Student: What is the target?

Tutor: It is a cupin type-2 domain-containing protein from Alistipes sp., possibly just one domain of it.

Student: Here is its sequence: MERTKAYKYLALASGFRNAKAEPFEVTVEPNDQPIHLNTHPDQEFNLVLVGSLQLQIAGNDIILNEGDSIYFDASKPHGMKALNNKNVKFLAIII

And here is the starting antibody Fv: VH: EVQLVESGGGLVQPGGSLRLSCAASGFTISDFDMHWVRQAPGKGLEWVASIDPDDDSTSYADSVKGRFTISADTSKNTAYLQMNSLRAEDTAVYYCARGGEGYPPVGNSLAYWGQGTLVTVSS VL: DIQMTQSPSSLSASVGDRVTITCRASQSRVKRIAWYQQKPGKAPKLLIYSTISLQSGVPSRFSGSRSGTDFTLTISSLQPEDFATYYCQQYKDDPWTFGQGTKVEIK

Here is the predicted structure of the unmutated complex.
């Protein structure tokens, strides 16, 4: 089980060697900190499983509710927060 | 300000034991993976062990499995490395490190490091 | 295990030079790496995470890139404080592995 300050995540296919896509189950807990922006040289698909997610991507704010999805260029600055003071859980696929 | 301070290094005979401590300040260790990385004199870096202090899940390099145990005491904000059955090849500076902030896959980079503590295993 | 092979093992350069260090991953599933700087007697310091992203406080003369299994650290204009040993690291699979290091020395 892997964790950062803002994110708890579980790799879902770590046993598949040379996978082209990397799926994670990600949980974001509510916090009062500013959104921390990251970049990585990948494409990313997110599907919200539980709760609501605020995604900042390339200077845009996007709200994703349960069942909403987005596909984006992760080399652009992006970051996430949980909304409504509740945990959000989403599927992230990194390609 | 994030700080990590290692202690507990020293001279020990082969077959002996030492416990290293990594006192953390400026963050709560239950929020991050904690790691030990070692560097033998004049050599490169070698990952040793990792722990998620929230659920106590651990992983180890093959060279130390069964001999070393990583642990965390969240009430003391401190990670530990118990080293048993020490061998000469375990001689190294041992660094404690914390994962980075941010979204995967960035969380496994070693964003903050302590100053290191020297372990010398010699007869 | 995934091997990370750095080149060159050492180089000499002058202040103001453009310096390039390469790290090759033995497996194509390594898509992202970190770069560290280490000065004698000091702990490593994270420079670059996720191949391209600068750690907070790292000068913009440092940059990273990837081409296939080759990852590159570039210092666009070498400064006196940049003379150090540089390591790459993969964190895709256990065990996490580092390159053997590249020592950048003053010419």

Where does it sit?

Tutor: Numbering each chain sequentially, heavy-chain CDR-H3 reaches target strand residues Tyr7, Tyr9, Glu44, Met80 and Phe90. The light chain meets the target's Glu22 and its loop from Thr39 to Asp42. All structures and binding effects here are computed, and none is measured.

Student: What happens with heavy-chain S30T/E101D and light-chain S53T?

Tutor: Predicted affinity falls, so the starting design remains the current lead. Heavy-chain Glu101 lies against target Lys5, and light-chain Ser53 hydrogen-bonds to target Thr39. The variant has no reliable pose, so the cause is unclear.

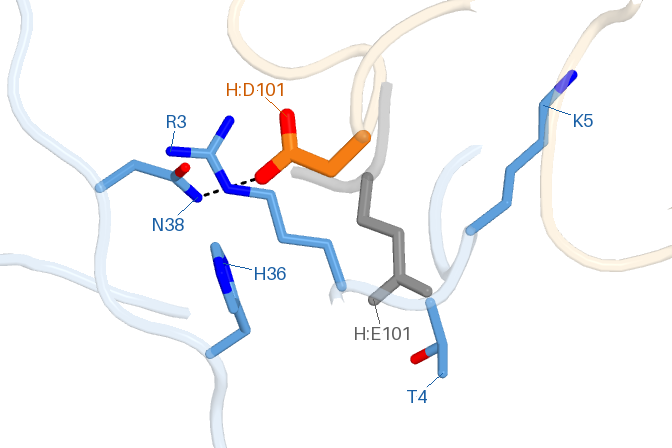
Heavy-chain E101D near target Lys5 and Asn38, with the old side chain gray, the new one orange and target residues blue. In every panel, a dashed line is a polar contact in that particular model; the description keeps to bonds found in a majority of the models.

Student: And heavy-chain Y103E/V106L with light-chain K31R?

Tutor: This is predicted to bind better and becomes the current lead. Heavy-chain Glu103 gives up much of tyrosine's packing and sits near the like-charged target Glu44, but hydrogen-bonds to target His40 and His78. The larger heavy-chain Leu106 rests on target Asn38 and His40, while light-chain Arg31 adds a salt bridge to target Glu22. No mutation can be credited alone.

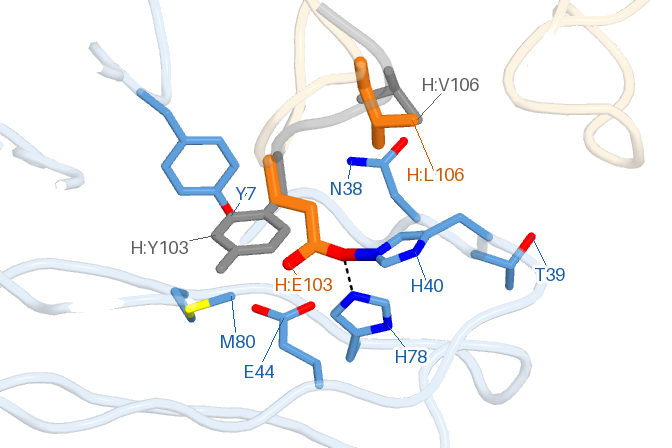
Heavy-chain Y103E/V106L with target His40, Glu44 and His78.

Student: What about heavy-chain D31W/E101S with light-chain I52M/D93H?

Tutor: They are predicted to impair binding, and the pose is uncertain. Removing acids near the target's basic N-terminal stretch may hurt, including heavy-chain Asp31, which touches target Thr4 and Lys5.

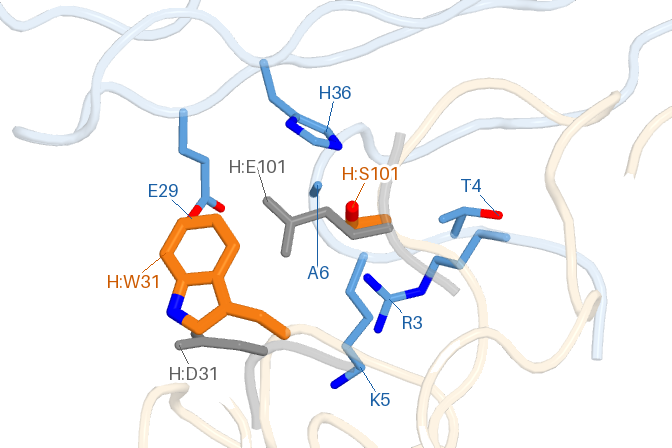
Heavy-chain D31W/E101S near target Arg3, Thr4 and Lys5.

Student: How do heavy-chain F32L/G102R and light-chain Q27H/D93E fare?

Tutor: Predicted affinity falls sharply, with no dependable placement. Heavy-chain Gly102 grazes target Ala6, Tyr7 and Asn38, where arginine may not fit. Neither light-chain position has a steady contact in the current lead.

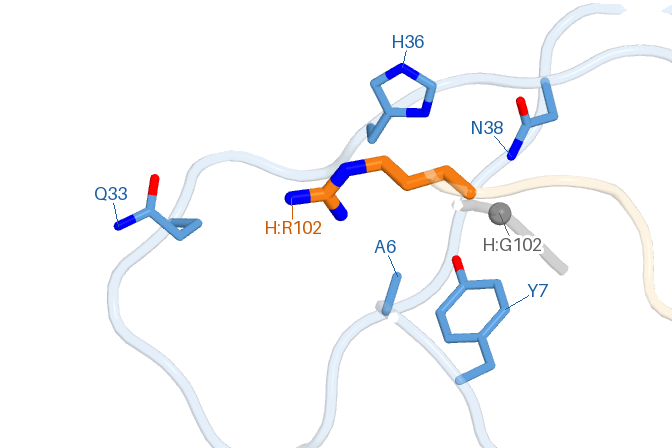
Heavy-chain G102R near target Ala6, Tyr7 and Asn38.

Student: What follows from heavy-chain E103Y/P104T with light-chain R32Y/K92R?

Tutor: A large predicted gain, and all are carried forward. The restored heavy-chain Tyr103 nestles among target Tyr7, Tyr9, Phe24, Val26, His78, Met80 and Phe90, and hydrogen-bonds to target Glu44. Heavy-chain Thr104 makes a backbone hydrogen bond to target Tyr9, plausibly through the amide hydrogen that proline lacks.

Light-chain Tyr32 trades salt bridges for hydrogen bonds to target His40, Pro41 and Asp42, and packs against target Ile94. Light-chain Arg92 keeps the bridge to target Glu22. Their separate shares are unknown.

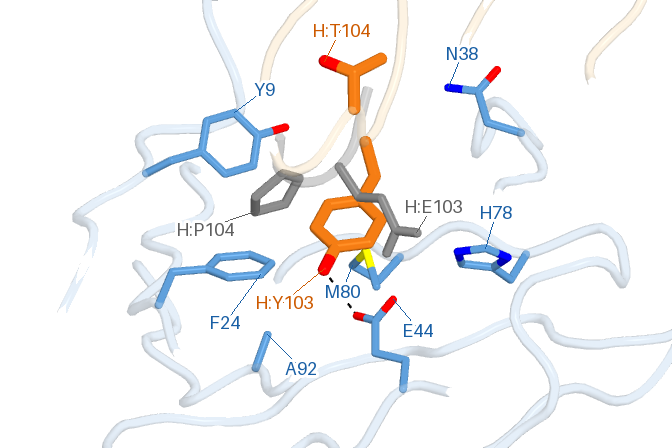
Heavy-chain E103Y/P104T with target Tyr9, Phe24, Glu44 and Met80.

Student: And heavy-chain F32M/D55Q/L106V with light-chain R29L?

Tutor: That is predicted to bind much worse, without a trustworthy pose. Heavy-chain Leu106 now lies against target Glu22 and Ile94, which the shorter valine may not reach. Heavy-chain Phe32 also contacts target Arg3.

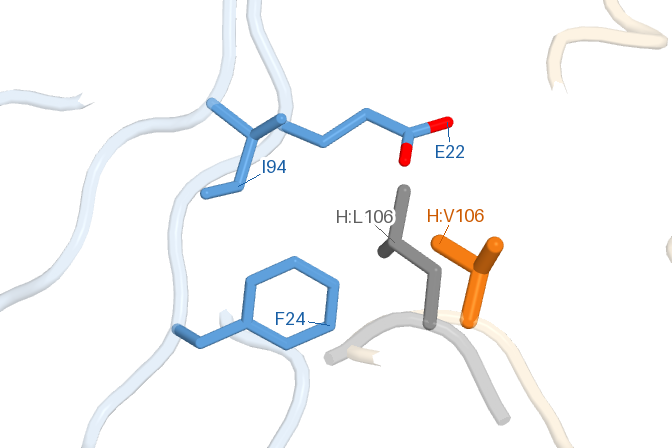
Heavy-chain L106V near target Glu22, Phe24 and Ile94.

Student: What do heavy-chain T28H/D52N/Y103F and light-chain Y32I do?

Tutor: They bring a large predicted loss. Heavy-chain Phe103 has no hydroxyl for target Glu44 and retains only target Tyr9. Neutral heavy-chain Asn52 loses the bridges to target Lys5 and Lys8, and light-chain Ile32 merely brushes the loop that tyrosine held.

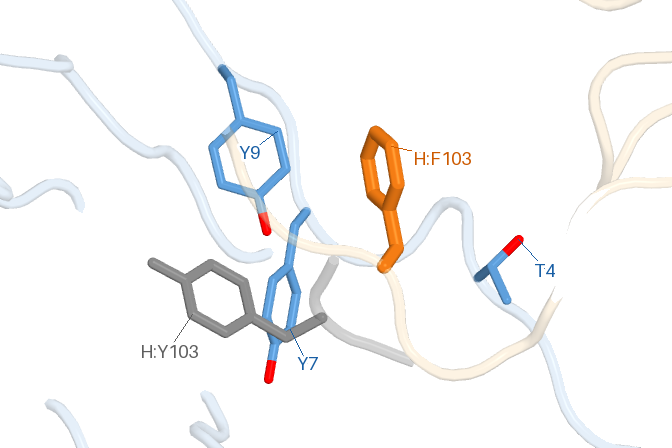
Heavy-chain Y103F with target Thr4, Tyr7 and Tyr9, the old binder laid onto the new pose.

Student: How about heavy-chain G102Y/L106G with light-chain Y32R/R92N?

Tutor: Predicted affinity falls steeply. Heavy-chain Tyr102 gains contact with target Lys5 and Tyr7, but Gly106 in the same loop has no side chain for target Ile94. Light-chain Arg32 leaves the target's His40 loop for Glu22, where light-chain Asn92 offers a hydrogen bond instead of a salt bridge.

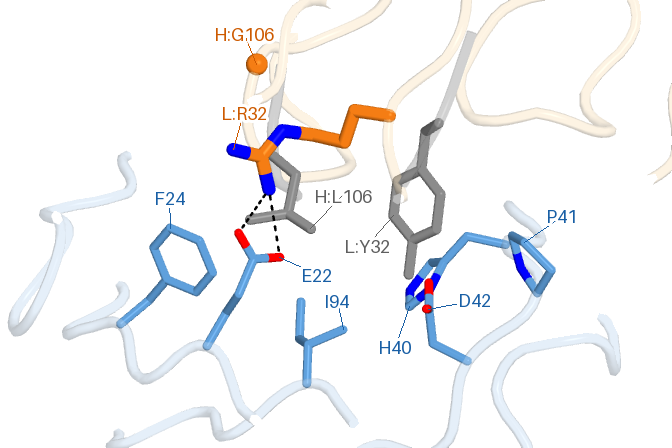
Light-chain Y32R and heavy-chain L106G with target Glu22, His40 and Ile94.

Student: And heavy-chain G102E/P105T with light-chain R31Y?

Tutor: These are predicted to impair binding greatly, and no clear pose emerges. Tyrosine cannot replace the salt bridges from light-chain Arg31 to target Glu22 and Asp42. Heavy-chain Pro105's fit against target Phe24, His40 and Ile94 may also suffer.

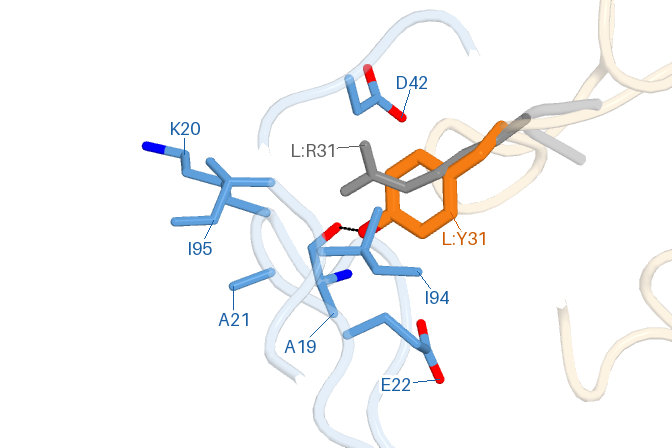
Light-chain R31Y near target Lys20, Glu22 and Asp42.

Student: What comes of heavy-chain D31N/D54E/D55E with light-chain Y49T?

Tutor: Predicted affinity is about unchanged, so the current lead stays. Heavy-chain Asn31 still hydrogen-bonds to the target's N-terminal backbone, Glu54 keeps the bridge to target Lys8, and Glu55 adds another. Light-chain Thr49, in the framework, loses target Asn38. These effects may cancel.

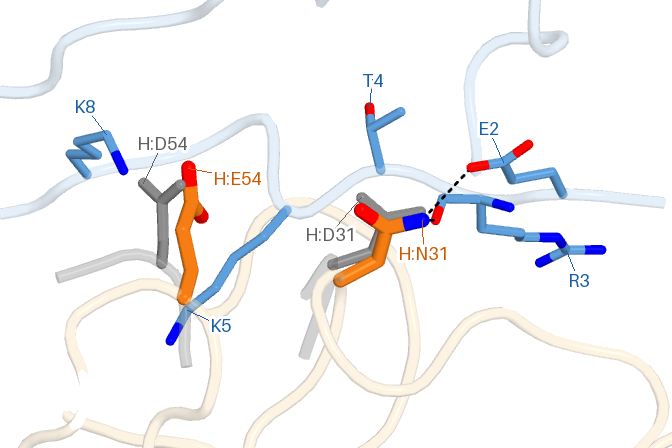
Heavy-chain D31N/D54E with target Arg3, Lys5 and Lys8.

Student: And heavy-chain D52Y/Y103L with light-chain S50A/T51S?

Tutor: The predicted loss is large. Heavy-chain Leu103 hardly reaches the pocket that tyrosine filled, and uncharged heavy-chain Tyr52 abandons target Lys5 and Lys8. Light-chain Ala50 still touches target His40, but the smaller Ser51 beside it loses target Pro41.

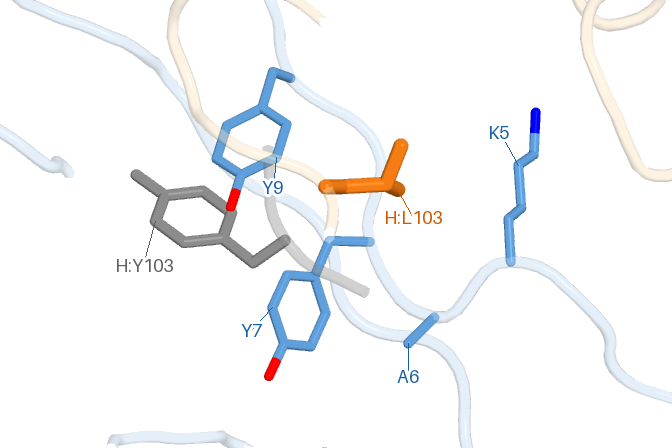
Heavy-chain Y103L with target Tyr7 and Tyr9, the old binder laid onto the new pose.

Student: What about heavy-chain Y103K/T104S/L106M with light-chain R31E?

Tutor: This is predicted to bind far worse, and its placement is doubtful. Heavy-chain Lys103 lacks a ring for the target's pocket, and light-chain Glu31 would probably repel target Glu22 and Asp42, which arginine attracts.

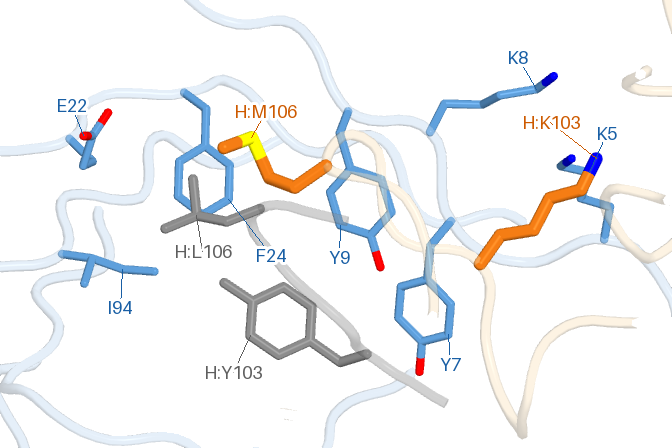
Heavy-chain Y103K/L106M near target Tyr7, Phe24 and Ile94, the variant laid onto the earlier design's pose.

Student: How do heavy-chain G102I/T104P and light-chain Y32R turn out?

Tutor: Predicted affinity falls a long way, with the pose unresolved. Reverting heavy-chain Thr104 and light-chain Tyr32 probably sacrifices their hydrogen bonds to target Tyr9 and His40, respectively. Branched heavy-chain Ile102 may also strain the loop.

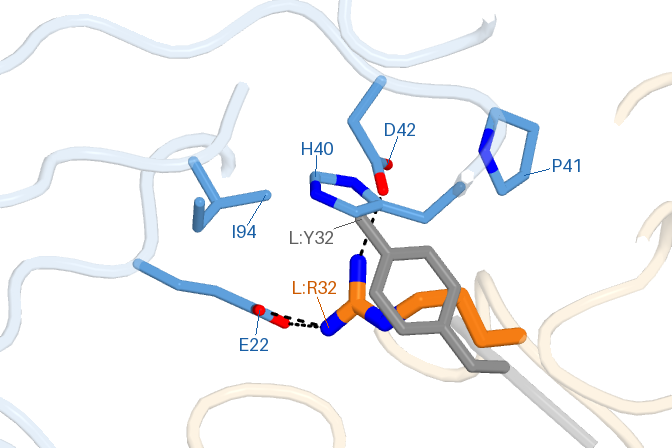
Light-chain Y32R near target His40, Pro41 and Asp42.

Student: And heavy-chain G26W/P105I/L106F?

Tutor: Again there is a large predicted loss. Heavy-chain Ile105 and Phe106 both contact target Phe24 and Ile94, while Trp26 finds no steady partner. However, heavy-chain Tyr103 loses target Phe24, and Glu101 loses its backbone bond to target Asn38. The extra bulk may displace CDR-H3.

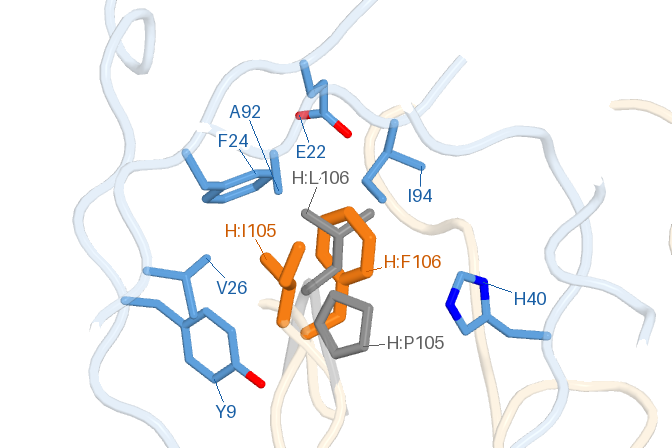
Heavy-chain P105I/L106F with target Tyr9, Phe24 and Ile94.

Student: What about heavy-chain F27G/E101G/L106A with light-chain Y32F?

Tutor: They are predicted to impair binding severely. Heavy-chain Gly101 loses the bridge to target Arg3, and Ala106 touches target Phe24 instead of Glu22 and Ile94. Light-chain Phe32 still leans on target His40 and Pro41 but makes none of tyrosine's hydrogen bonds, suggesting that the hydroxyl matters.

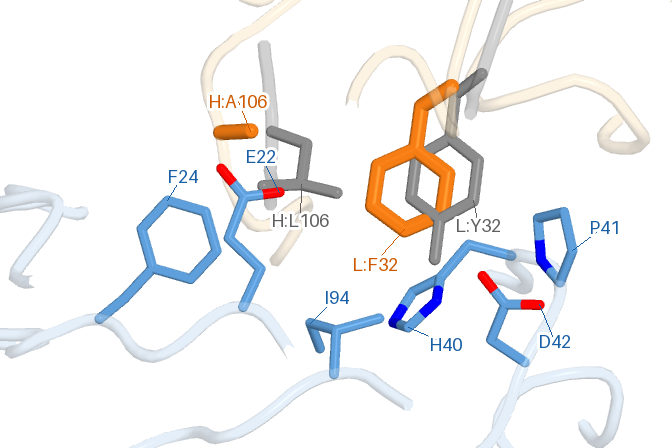
Light-chain Y32F and heavy-chain L106A with target Phe24, His40 and Asp42.

Student: And heavy-chain T28S/G102Y with light-chain Y32R?

Tutor: The variant is predicted to bind much worse and has no settled pose. It shares step 8's mutations at heavy-chain Gly102 and light-chain Tyr32, so crowding near target Tyr7 or losing the hold on target His40 could contribute.

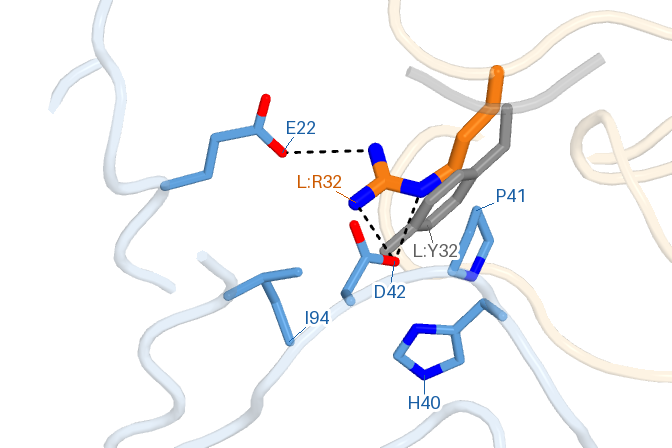
Light-chain Y32R near target Glu22, His40 and Ile94.

Student: What happens with heavy-chain D54E and light-chain S28E/T51Y?

Tutor: Predicted affinity falls markedly. Heavy-chain Glu54 still pairs with target Lys8 but approaches the like-charged target Glu29. Light-chain Glu28 loses serine's hydrogen bond to target Asn18, and Tyr51 keeps target Pro41. Light-chain Arg31 also loses its bond to target Lys20's backbone. D54E was part of the neutral step 10, so the light-chain mutations seem likelier causes.

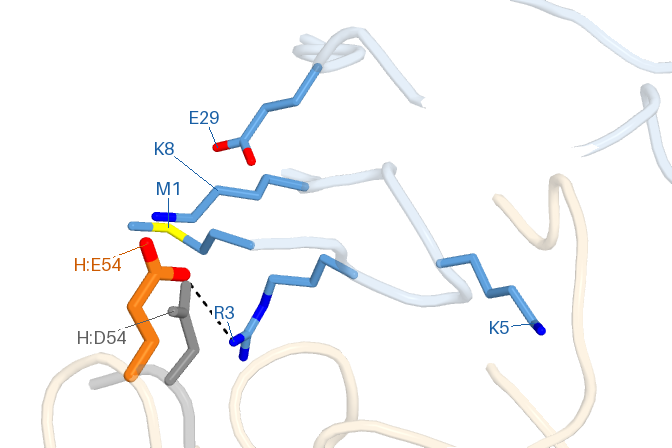
Heavy-chain D54E with target Lys8 and Glu29.

Student: And heavy-chain D31E/Y103R with light-chain R92F?

Tutor: That gives a large predicted loss and no credible pose. Heavy-chain Arg103 may fit the target's aromatic pocket poorly, and light-chain Phe92 cannot form a salt bridge with target Glu22.

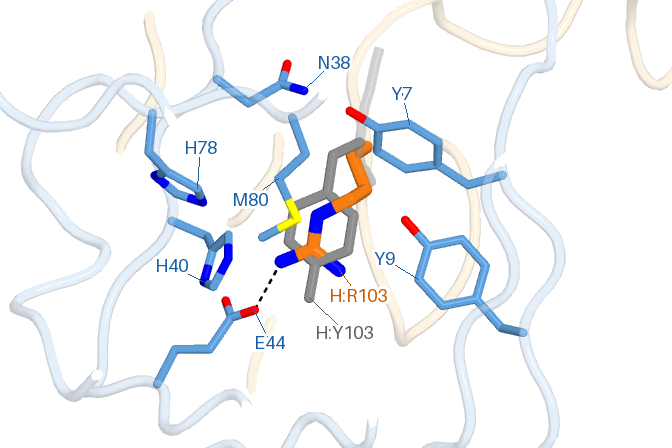
Heavy-chain Y103R near target Tyr7, Glu44 and Met80.

Student: Which design comes out best?

Tutor: The one from step 5, which has a confidently modelled interface and is predicted to bind far better than the start. It carries heavy-chain P104T/V106L and light-chain K31R/R32Y/K92R.

Its sequence is: VH: EVQLVESGGGLVQPGGSLRLSCAASGFTISDFDMHWVRQAPGKGLEWVASIDPDDDSTSYADSVKGRFTISADTSKNTAYLQMNSLRAEDTAVYYCARGGEGYTPLGNSLAYWGQGTLVTVSS VL: DIQMTQSPSSLSASVGDRVTITCRASQSRVRYIAWYQQKPGKAPKLLIYSTISLQSGVPSRFSGSRSGTDFTLTISSLQPEDFATYYCQQYRDDPWTFGQGTKVEIK

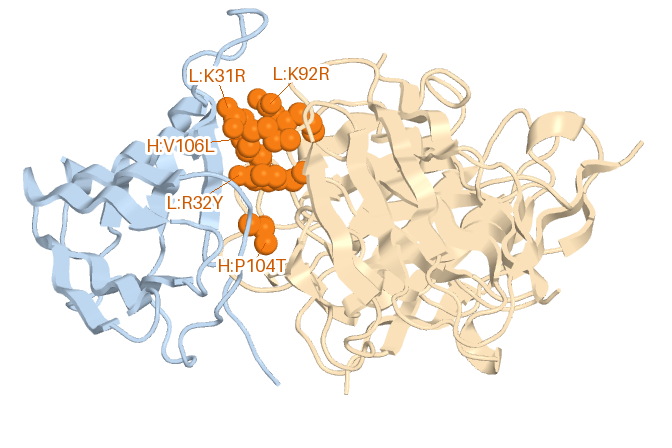
The whole final complex, with the target pale blue, the binder pale orange and side chains that differ from the start as orange spheres.

Student: So what does this target want from a binder?

Tutor: The mutations came in groups, so individual preferences are inferences. In heavy-chain CDR-H3, the predictions favor Tyr103, whose ring fills the target's pocket while its hydroxyl reaches target Glu44. Glutamate there appeared in an improved design, but the best has tyrosine. Around it they favor tiny Gly102, Thr104 with its backbone free to bond, and the moderately sized, nonpolar Pro105 and Leu106 against target Ile94.

They also favor complementary charges: heavy-chain Asp33, Asp52, Asp54 and Glu101 facing target Arg3, Lys5 and Lys8, and light-chain Arg31 and Arg92 facing target Glu22. Light-chain Tyr32 supplies both a ring and a hydroxyl to the target's His40 loop. The predictions argue against replacing either key tyrosine, enlarging heavy-chain Gly102, resizing heavy-chain Leu106, or removing or reversing those paired charges.